Target, isocitrate dehydrogenase (NADP(+)) from Enterobacteriaceae: MESKVVVPAEGKKITLQNGKINVPHNPIIPFIEGDGIGVDVTPAMLKVVDAAVEKAYKGERKISWMEIYTGEKSTHVYGQDVWLPAETLDLIRDYRVAIKGH

Starting nanobody, numbered sequentially along the chain: EVQLVESGGGVVQPGRSLRLSCAASGFKGSPFVLHWVRQAPGKGLEWIGNITQKNTLKYNPSLKSLVTISRDDSTNTLYLQMNSLRAEDTAIYYCARVDKAPARDFDEVLFVSWGKGTLVTVSS

Structure prediction before any mutation:
């Protein structure tokens, strides 16, 4: 019930304007950590993506990642039996997209 | 583009039953999951449950005995059956659809579409 998601201090939402997606230079992008082996892989993959964005835009753009939860990690963050917090669905809608790790 | 329209809300007396519908259009052919979510006045969002394209169901354990989710694939319609309604079931009921696309460096990219909601008021 109570929110457990930490919104990054920096960054702006991806928005929809007149049916067109507007991506700011520092978008907030939700991610869901992968299960099992994915727990170790997700942080490394985020770092690889960060480096690619820095190189492509010469340090003028960056992603502000925001962790959201499903599955087993959600039960640890929100409590027993919370496998899908409703805020996860709402945040994917509100931020337009999310990625899910391995 | 996916569009979701809920219907079947209204004012009902305590102890009665109500069936909500969610009509989906703009089918993409990608894998998806359909959800019911509600929001009582002054409260946060509460997940009710979901159903997959293969009709696998999951429910919020606290609501499992009170609700039944089903769908009709031929009409692209999602249903929520609610029984023995109480005043605390007063809420806006939303359907949501999660679409999944594979991604090169991640397992998948997720997009969520929400309906506008339908109001259920349980009042004597």
């Amino acid at each position: 019930m109570e929110s457990k998601v930490v919104v990054p201090a920096e960054g702006k939402k991806i928005t929809l304007q007149n049916g067109k997606i507007n991506v700011p230079h520092n978008p907030i992008i939700p991610f869901i950590e992968g299960d099992g082996i994915g727990v170790d892989v997700t942080p490394a993959m985020l770092k690889v993506v960060d480096a690619a964005v820095e190189k492509a835009y010469k340090g003028e753009r960056k992603i502000s990642w925001m962790e959201i939860y499903t599955g087993e990690k959600s039960t640890h963050v929100y409590g027993q039996d919370v496998w899908l917090p409703a805020e996860t669905l709402d945040l994917i809608r509100d931020y337009r997209v999310a990625i899910k790790g391995h | 583009e996916v569009q979701l329209v809920e219907s079947g809300g209204g004012v009902v007396q305590p102890g009665r039953s109500l069936r909500l519908s969610c009509a989906a259009s703009g089918f993409k052919g990608s894998p998806f999951v359909l959800h019911w979510v509600r929001q009582a006045p002054g409260k946060g969002l509460e997940w009710i449950g979901n159903i997959t394209q293969k009709n696998t169901l999951k429910y919020n354990p606290s609501l499992k005995s009170l609700v039944t989710i089903s769908r009709d694939d031929s009409t692209n319609t999602l249903y929520l059956q609610m029984n023995s309604l109480r005043a605390e079931d007063t809420a806006i009921y939303y359907c949501a659809r999660v679409d999944k696309a594979p991604a090169r460096d991640f397992d998948e990219v997720l997009f969520v579409s929400w309906g506008k909601g339908t109001l259920v008021t349980v009042s004597s």

Every structure and every gain, loss or neutral effect described here is computed rather than measured.

## Mutant 1: Val112→Leu

Val112, in the binder's CDR3, rests against the target's helical residues Ile92 and Arg93. Predicted binding under Val112→Leu is impaired, and no reliable pose emerges. Leucine is also hydrophobic, so the likely problem is shape: it branches one carbon farther from the backbone.

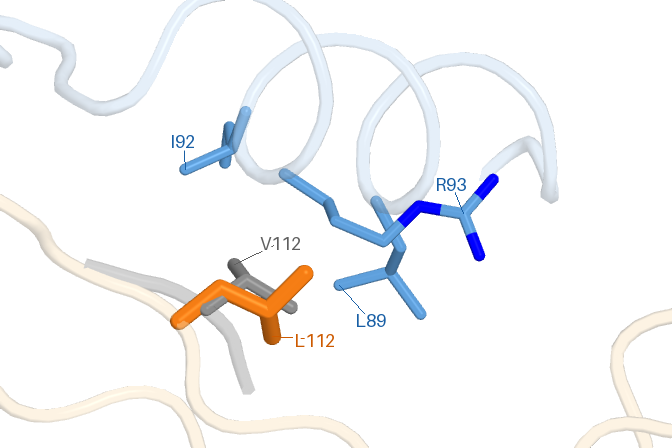
Val112→Leu, with the old side chain gray, the new one orange, and target Leu89, Ile92 and Arg93 blue. Dashes in these pictures mark polar contacts in a single prediction; the discussion ignores those that don't recur across predictions.

## Mutant 2: Phe111→Glu/Val112→Leu

CDR3 Phe111 touches target Val97, beside the Val112 site. Binding is evaluated for Phe111→Glu/Val112→Leu, which is predicted to hurt it. The pose is uncertain. A carboxylate probably suits Val97 poorly, but Leu112 alone could explain the loss.

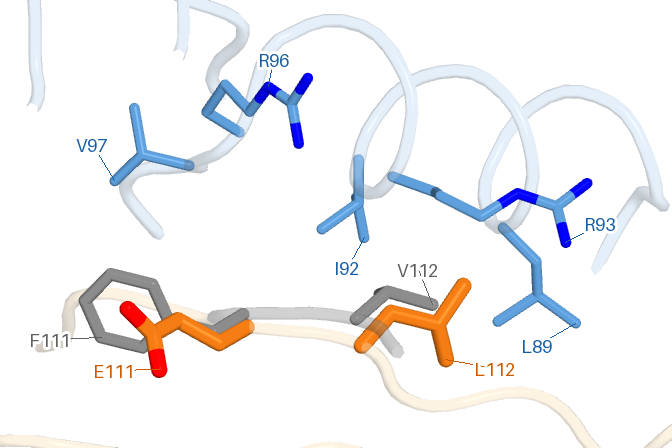
Phe111→Glu/Val112→Leu near target Ile92, Arg93 and Val97.

## Mutant 3: Phe106→Asn/Val112→Leu

CDR3 Phe106 lies against target Leu46, Val49 and Ile99. Phe106→Asn/Val112→Leu disfavors modelled binding and yields no dependable structure. Polar asparagine may cover this nonpolar patch badly, though its effect is not separated from that of Leu112.

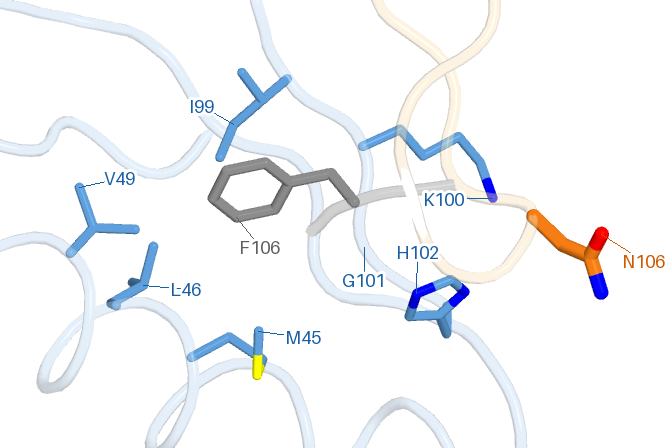
Phe106→Asn laid onto the parent's pose, near target Leu46, Val49 and Ile99.

## Mutant 4: Phe106→Leu/Val112→Leu

Here both of the same contact residues become leucine. The variant is predicted to engage the target less strongly than the parent sequence, and its placement is unresolved. Keeping position 106 hydrophobic does not rescue a binder carrying Leu112.

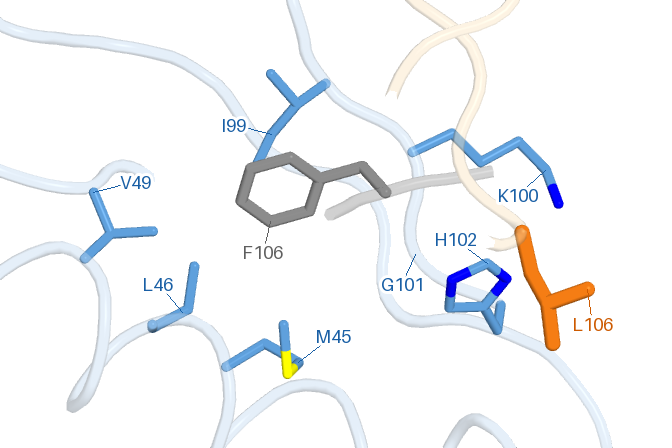
Phe106→Leu laid onto the parent's pose, beside target Leu46, Val49 and Ile99.

## Mutant 5: Phe106→Glu/Asp107→Glu

Next to Phe106, binder Asp107 forms a backbone hydrogen bond with target Lys100 and touches Gly101 and His102. Put simply, Phe106→Glu/Asp107→Glu is expected to leave the binder sticking about as before, and the parent sequence stays.

Glu106 pairs its backbone with target His102, Glu107 lies along Met45, Ile99 and Lys100, and binder Leu110 also reaches Lys100. This rearrangement may compensate for the missing ring.

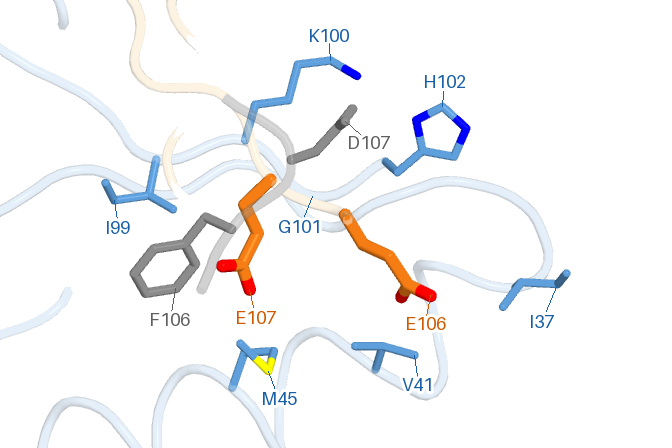
Phe106→Glu/Asp107→Glu, with the old binder laid onto the new pose, near target Met45, Ile99, Lys100 and His102.

## Mutant 6: Asp105→Met

CDR3 Asp105 only grazes target Met45 and His102. Computed binding under Asp105→Met is improved, and this mutant becomes the parent sequence. Met105 settles against target Val48 and Val49. The gain may come from these contacts, from removing a charge beside a nonpolar surface, or both.

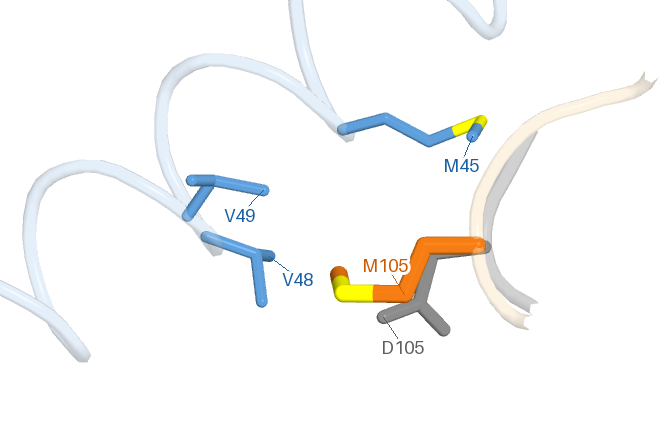
Asp105→Met beside target Met45, Val48 and Val49.

## Mutant 7: Leu110→Tyr/Phe111→Leu

CDR3 Leu110 touches target Ile92 and pairs its backbone with strand residue Ala98, while Phe111 covers target Val97. On evaluation, Leu110→Tyr/Phe111→Leu hurts predicted binding severely, leaving no trustworthy pose. A bulky tyrosine might disrupt the backbone pairing, but either mutation could be responsible.

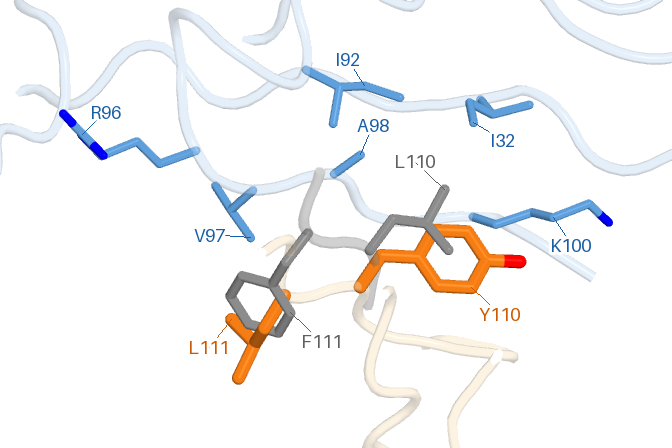
Leu110→Tyr/Phe111→Leu near target Ile92, Val97 and Ala98.

## Mutant 8: Phe106→Asp/Val112→Met

In the current parent sequence, Phe106 contacts target Met45, Val49 and Ile99, and Val112 still meets Ile92 and Arg93. Phe106→Asp/Val112→Met is predicted to disfavor binding. New contacts cannot be assigned. A short charged group at 106 and a flexible, unbranched chain at 112 are both plausible causes.

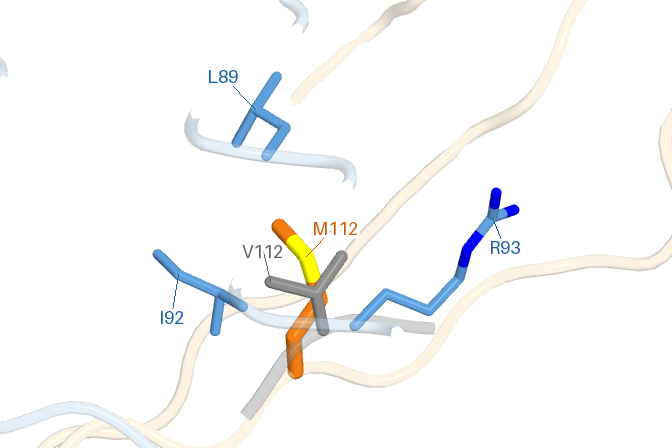
Val112→Met beside target Leu89, Ile92 and Arg93.

## Mutant 9: Phe106→Ile/Phe111→Tyr

These mutations change the binder's rings at the target's Ile99 patch and at Val97. The variant engages the modelled target about as strongly as the parent sequence and is not carried forward.

Ile106 keeps target Met45 and Ile99, and Tyr111 keeps Val97, suggesting that similar chemistry suffices. Other shifts may cancel: binder Met105 gains target Ala52, framework Trp47 loses target Ala86, and binder Asp107 trades its Lys100 hydrogen bond for one to the His102 backbone.

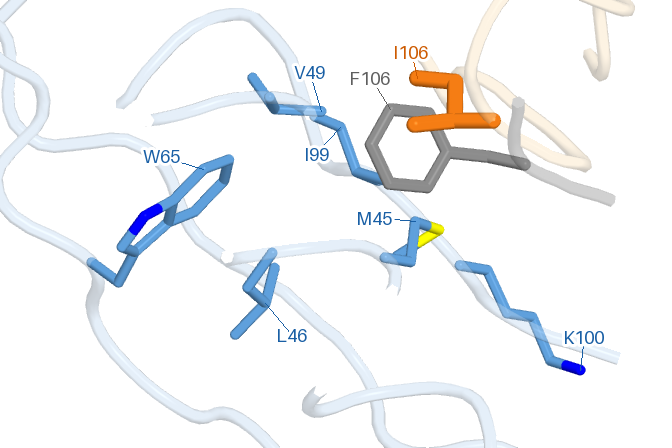
Phe106→Ile near target Met45, Val49 and Ile99.

## Mutant 10: Glu108→Thr/Val112→Leu

CDR3 Glu108 pairs its backbone with target strand residue Lys100, while Val112 faces the helix. In short, Glu108→Thr/Val112→Leu is expected to make the binder stick far less tightly. No clear pose results. The drop exceeds that of Leu112 alone, hinting that Thr108 adds a cost, although the parent sequences differ.

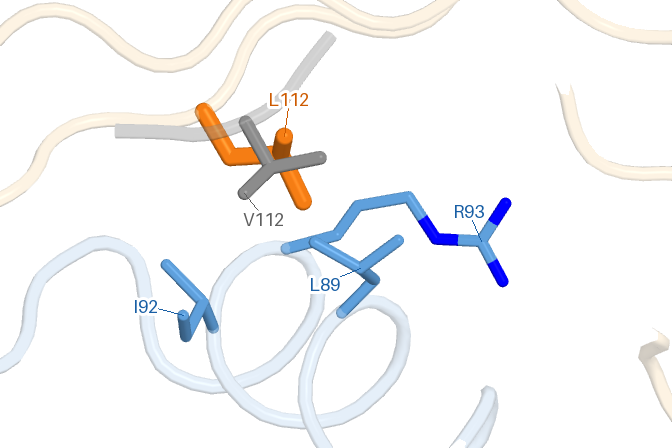
Val112→Leu near target Leu89, Ile92 and Arg93.

## Mutant 11: Phe106→Val/Leu110→Ala

Both mutations shrink binder side chains, one against target Met45, Val49 and Ile99, the other against Ile92. Predicted binding under Phe106→Val/Leu110→Ala is greatly impaired. Lost hydrophobic packing is a reasonable explanation, but there is no reliable structure to check it against.

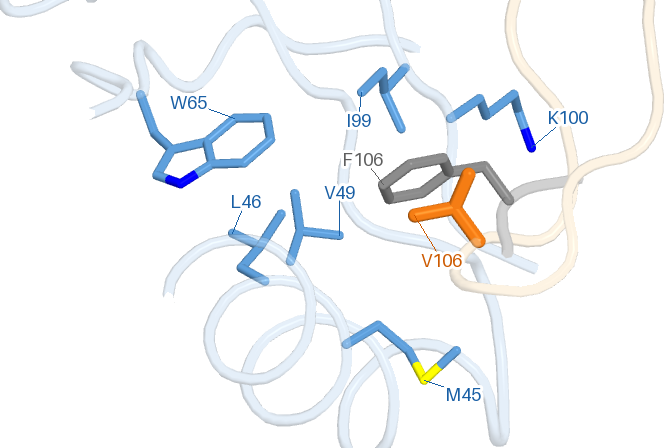
Phe106→Val beside target Met45, Val49 and Ile99.

## Mutant 12: Asn50→Tyr/Phe111→Asn

CDR2 Asn50 has no consistent target contact, whereas Phe111 touches target Val97. Binding is computed for Asn50→Tyr/Phe111→Asn, which hurts it. The arrangement is uncertain. Asparagine may leave Val97 poorly covered, though the larger residue at 50 could also interfere.

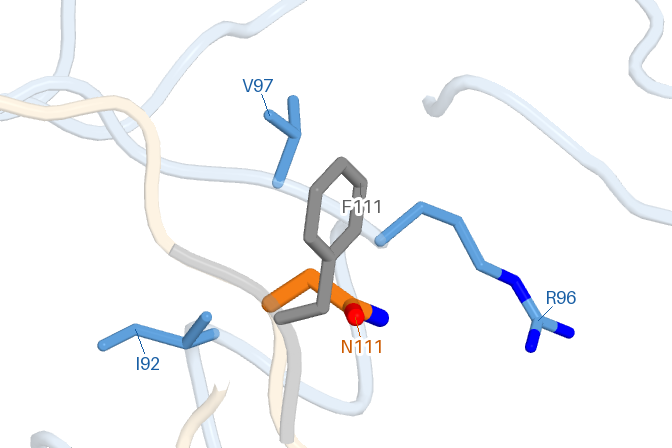
Phe111→Asn near target Ile92, Arg96 and Val97.

## Mutant 13: Phe106→Val/Val112→Asp

This pair shortens the side chain on the target's Ile99 patch and puts a charge at its Ile92 and Arg93 site. Phe106→Val/Val112→Asp strongly disfavors predicted binding, with no settled pose. Burying aspartate beside Ile92 probably costs more than Arg93 can repay, and Val106 may contribute.

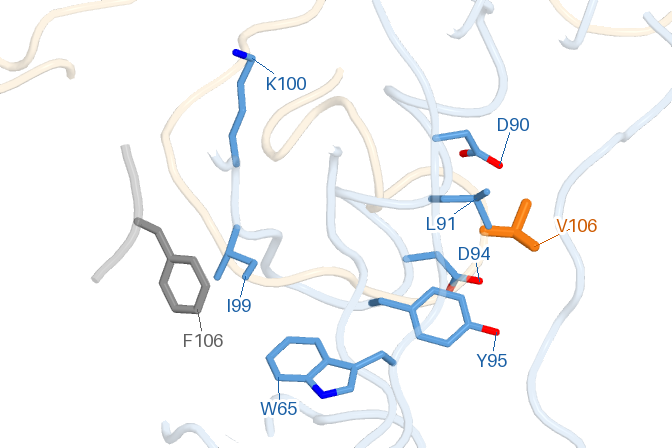
Phe106→Val laid onto the parent's pose, with target residues including Trp65, Ile99 and Lys100.

## Mutant 14: Asp107→Ile/Val112→Ile

Binder Asp107 lies along target Lys100, Gly101 and His102, and Val112 against Ile92 and Arg93. The Asp107→Ile/Val112→Ile variant is predicted to engage the target far more strongly than the parent sequence, and replaces it.

Ile107 contacts target Met45 and Ile99, while Ile112 adds Leu89 to the earlier helix contacts. Binder Phe106 leaves Val49 and Ile99 for Val41 and a backbone hydrogen bond with His102. Ile107 seems to take over the nonpolar patch, and Ile112 extends valine's reach while keeping its β-branch. Neither can be credited alone.

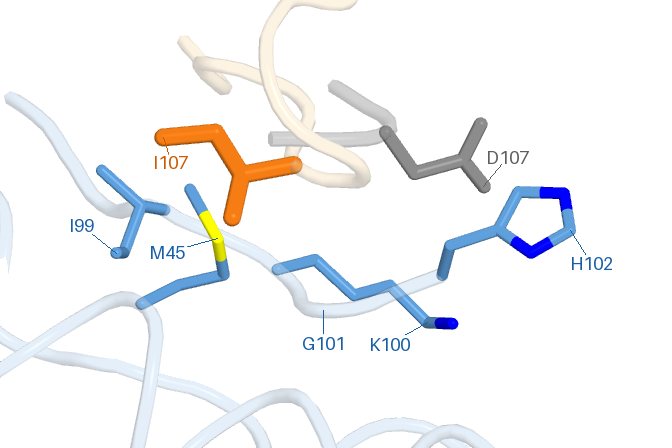
Asp107→Ile near target Met45, Ile99, Lys100 and His102.

## Mutant 15: Glu108→Gly

Binder Glu108 meets the target through its backbone hydrogen bond with Lys100. Put simply, Glu108→Gly makes the modelled binder stick far less tightly. The bond persists, so contacts do not explain the loss. Glycine may make this stretch of CDR3 too flexible.

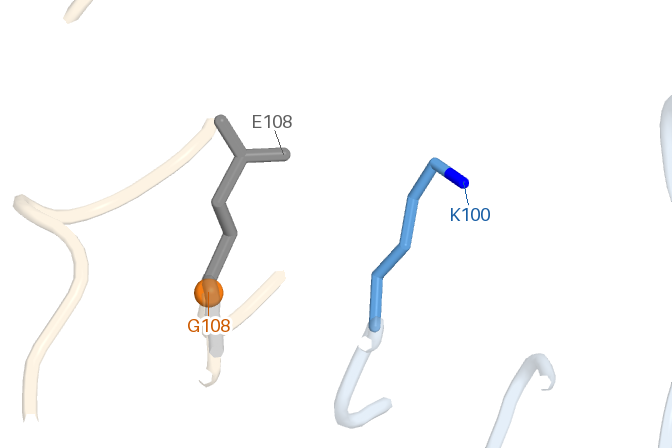
Glu108→Gly beside target Lys100.

## Mutant 16: Met105→Gly/Glu108→Asp

Binder Met105 now touches target Met45 and Val48, and Glu108 pairs with Lys100. Predicted binding under Met105→Gly/Glu108→Asp is improved, and both mutations are kept.

Asp108 retains the backbone pairing and adds a hydrogen bond to target His102. Gly105 only brushes Met45, and binder Ile107 loses that contact. The shorter acid may be better placed for His102 and glycine may ease the loop's turn, but their effects are not separated. Methionine's packing appears dispensable here.

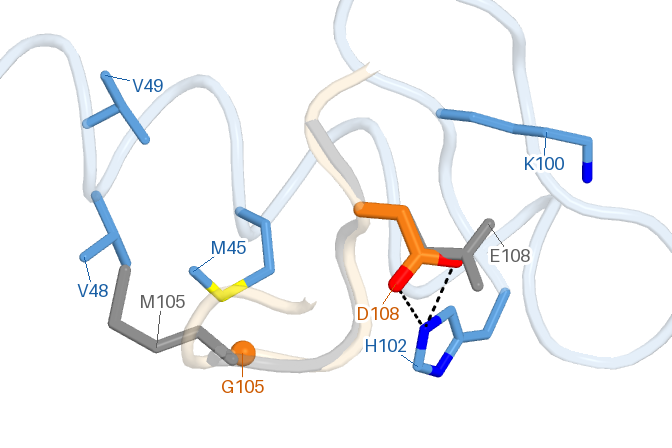
Met105→Gly/Glu108→Asp near target Met45, Val48, Lys100 and His102.

## What the predictions favor

Mutant 16 is the best design overall. It carries Asp105→Gly/Asp107→Ile/Glu108→Asp/Val112→Ile, has a confidently modelled interface, and is predicted to bind far better than the start.

Final sequence: EVQLVESGGGVVQPGRSLRLSCAASGFKGSPFVLHWVRQAPGKGLEWIGNITQKNTLKYNPSLKSLVTISRDDSTNTLYLQMNSLRAEDTAIYYCARVDKAPARGFIDVLFISWGKGTLVTVSS

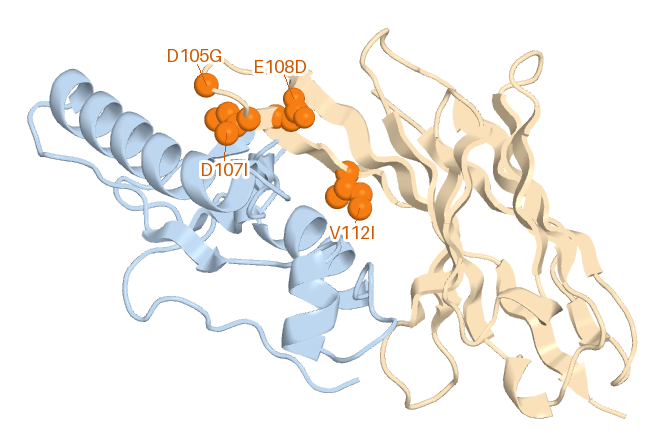
The final complex, with the target pale blue, the binder pale orange, and side chains that differ from the start as orange spheres.

The predictions favor a CDR3 whose backbone at 106, 108 and 110 pairs with target His102, Lys100 and Ala98, respectively. Hydrophobic side chains flank this pairing: Phe106 on target Val41, Ile107 on Ile99, Leu110 on Ala98 and Lys100, and an aromatic residue at 111 on Val97. Position 106 tolerates substitution in some combinations. Position 108 does best with an acid, and 105 with an uncharged residue.

On the target's helix, a β-branched hydrophobic residue is favored at 112, where isoleucine spans Leu89, Ile92 and Arg93. Binder His35, Leu45, Trp47, Pro61 and Trp114 contact this helix or the preceding loop, but are untested.

The predictions argue against leucine at 112 and glycine at 108. On the weaker evidence of paired mutations, they also discourage methionine or aspartate at 112, alanine or tyrosine at 110, threonine at 108, and losing the ring at 111.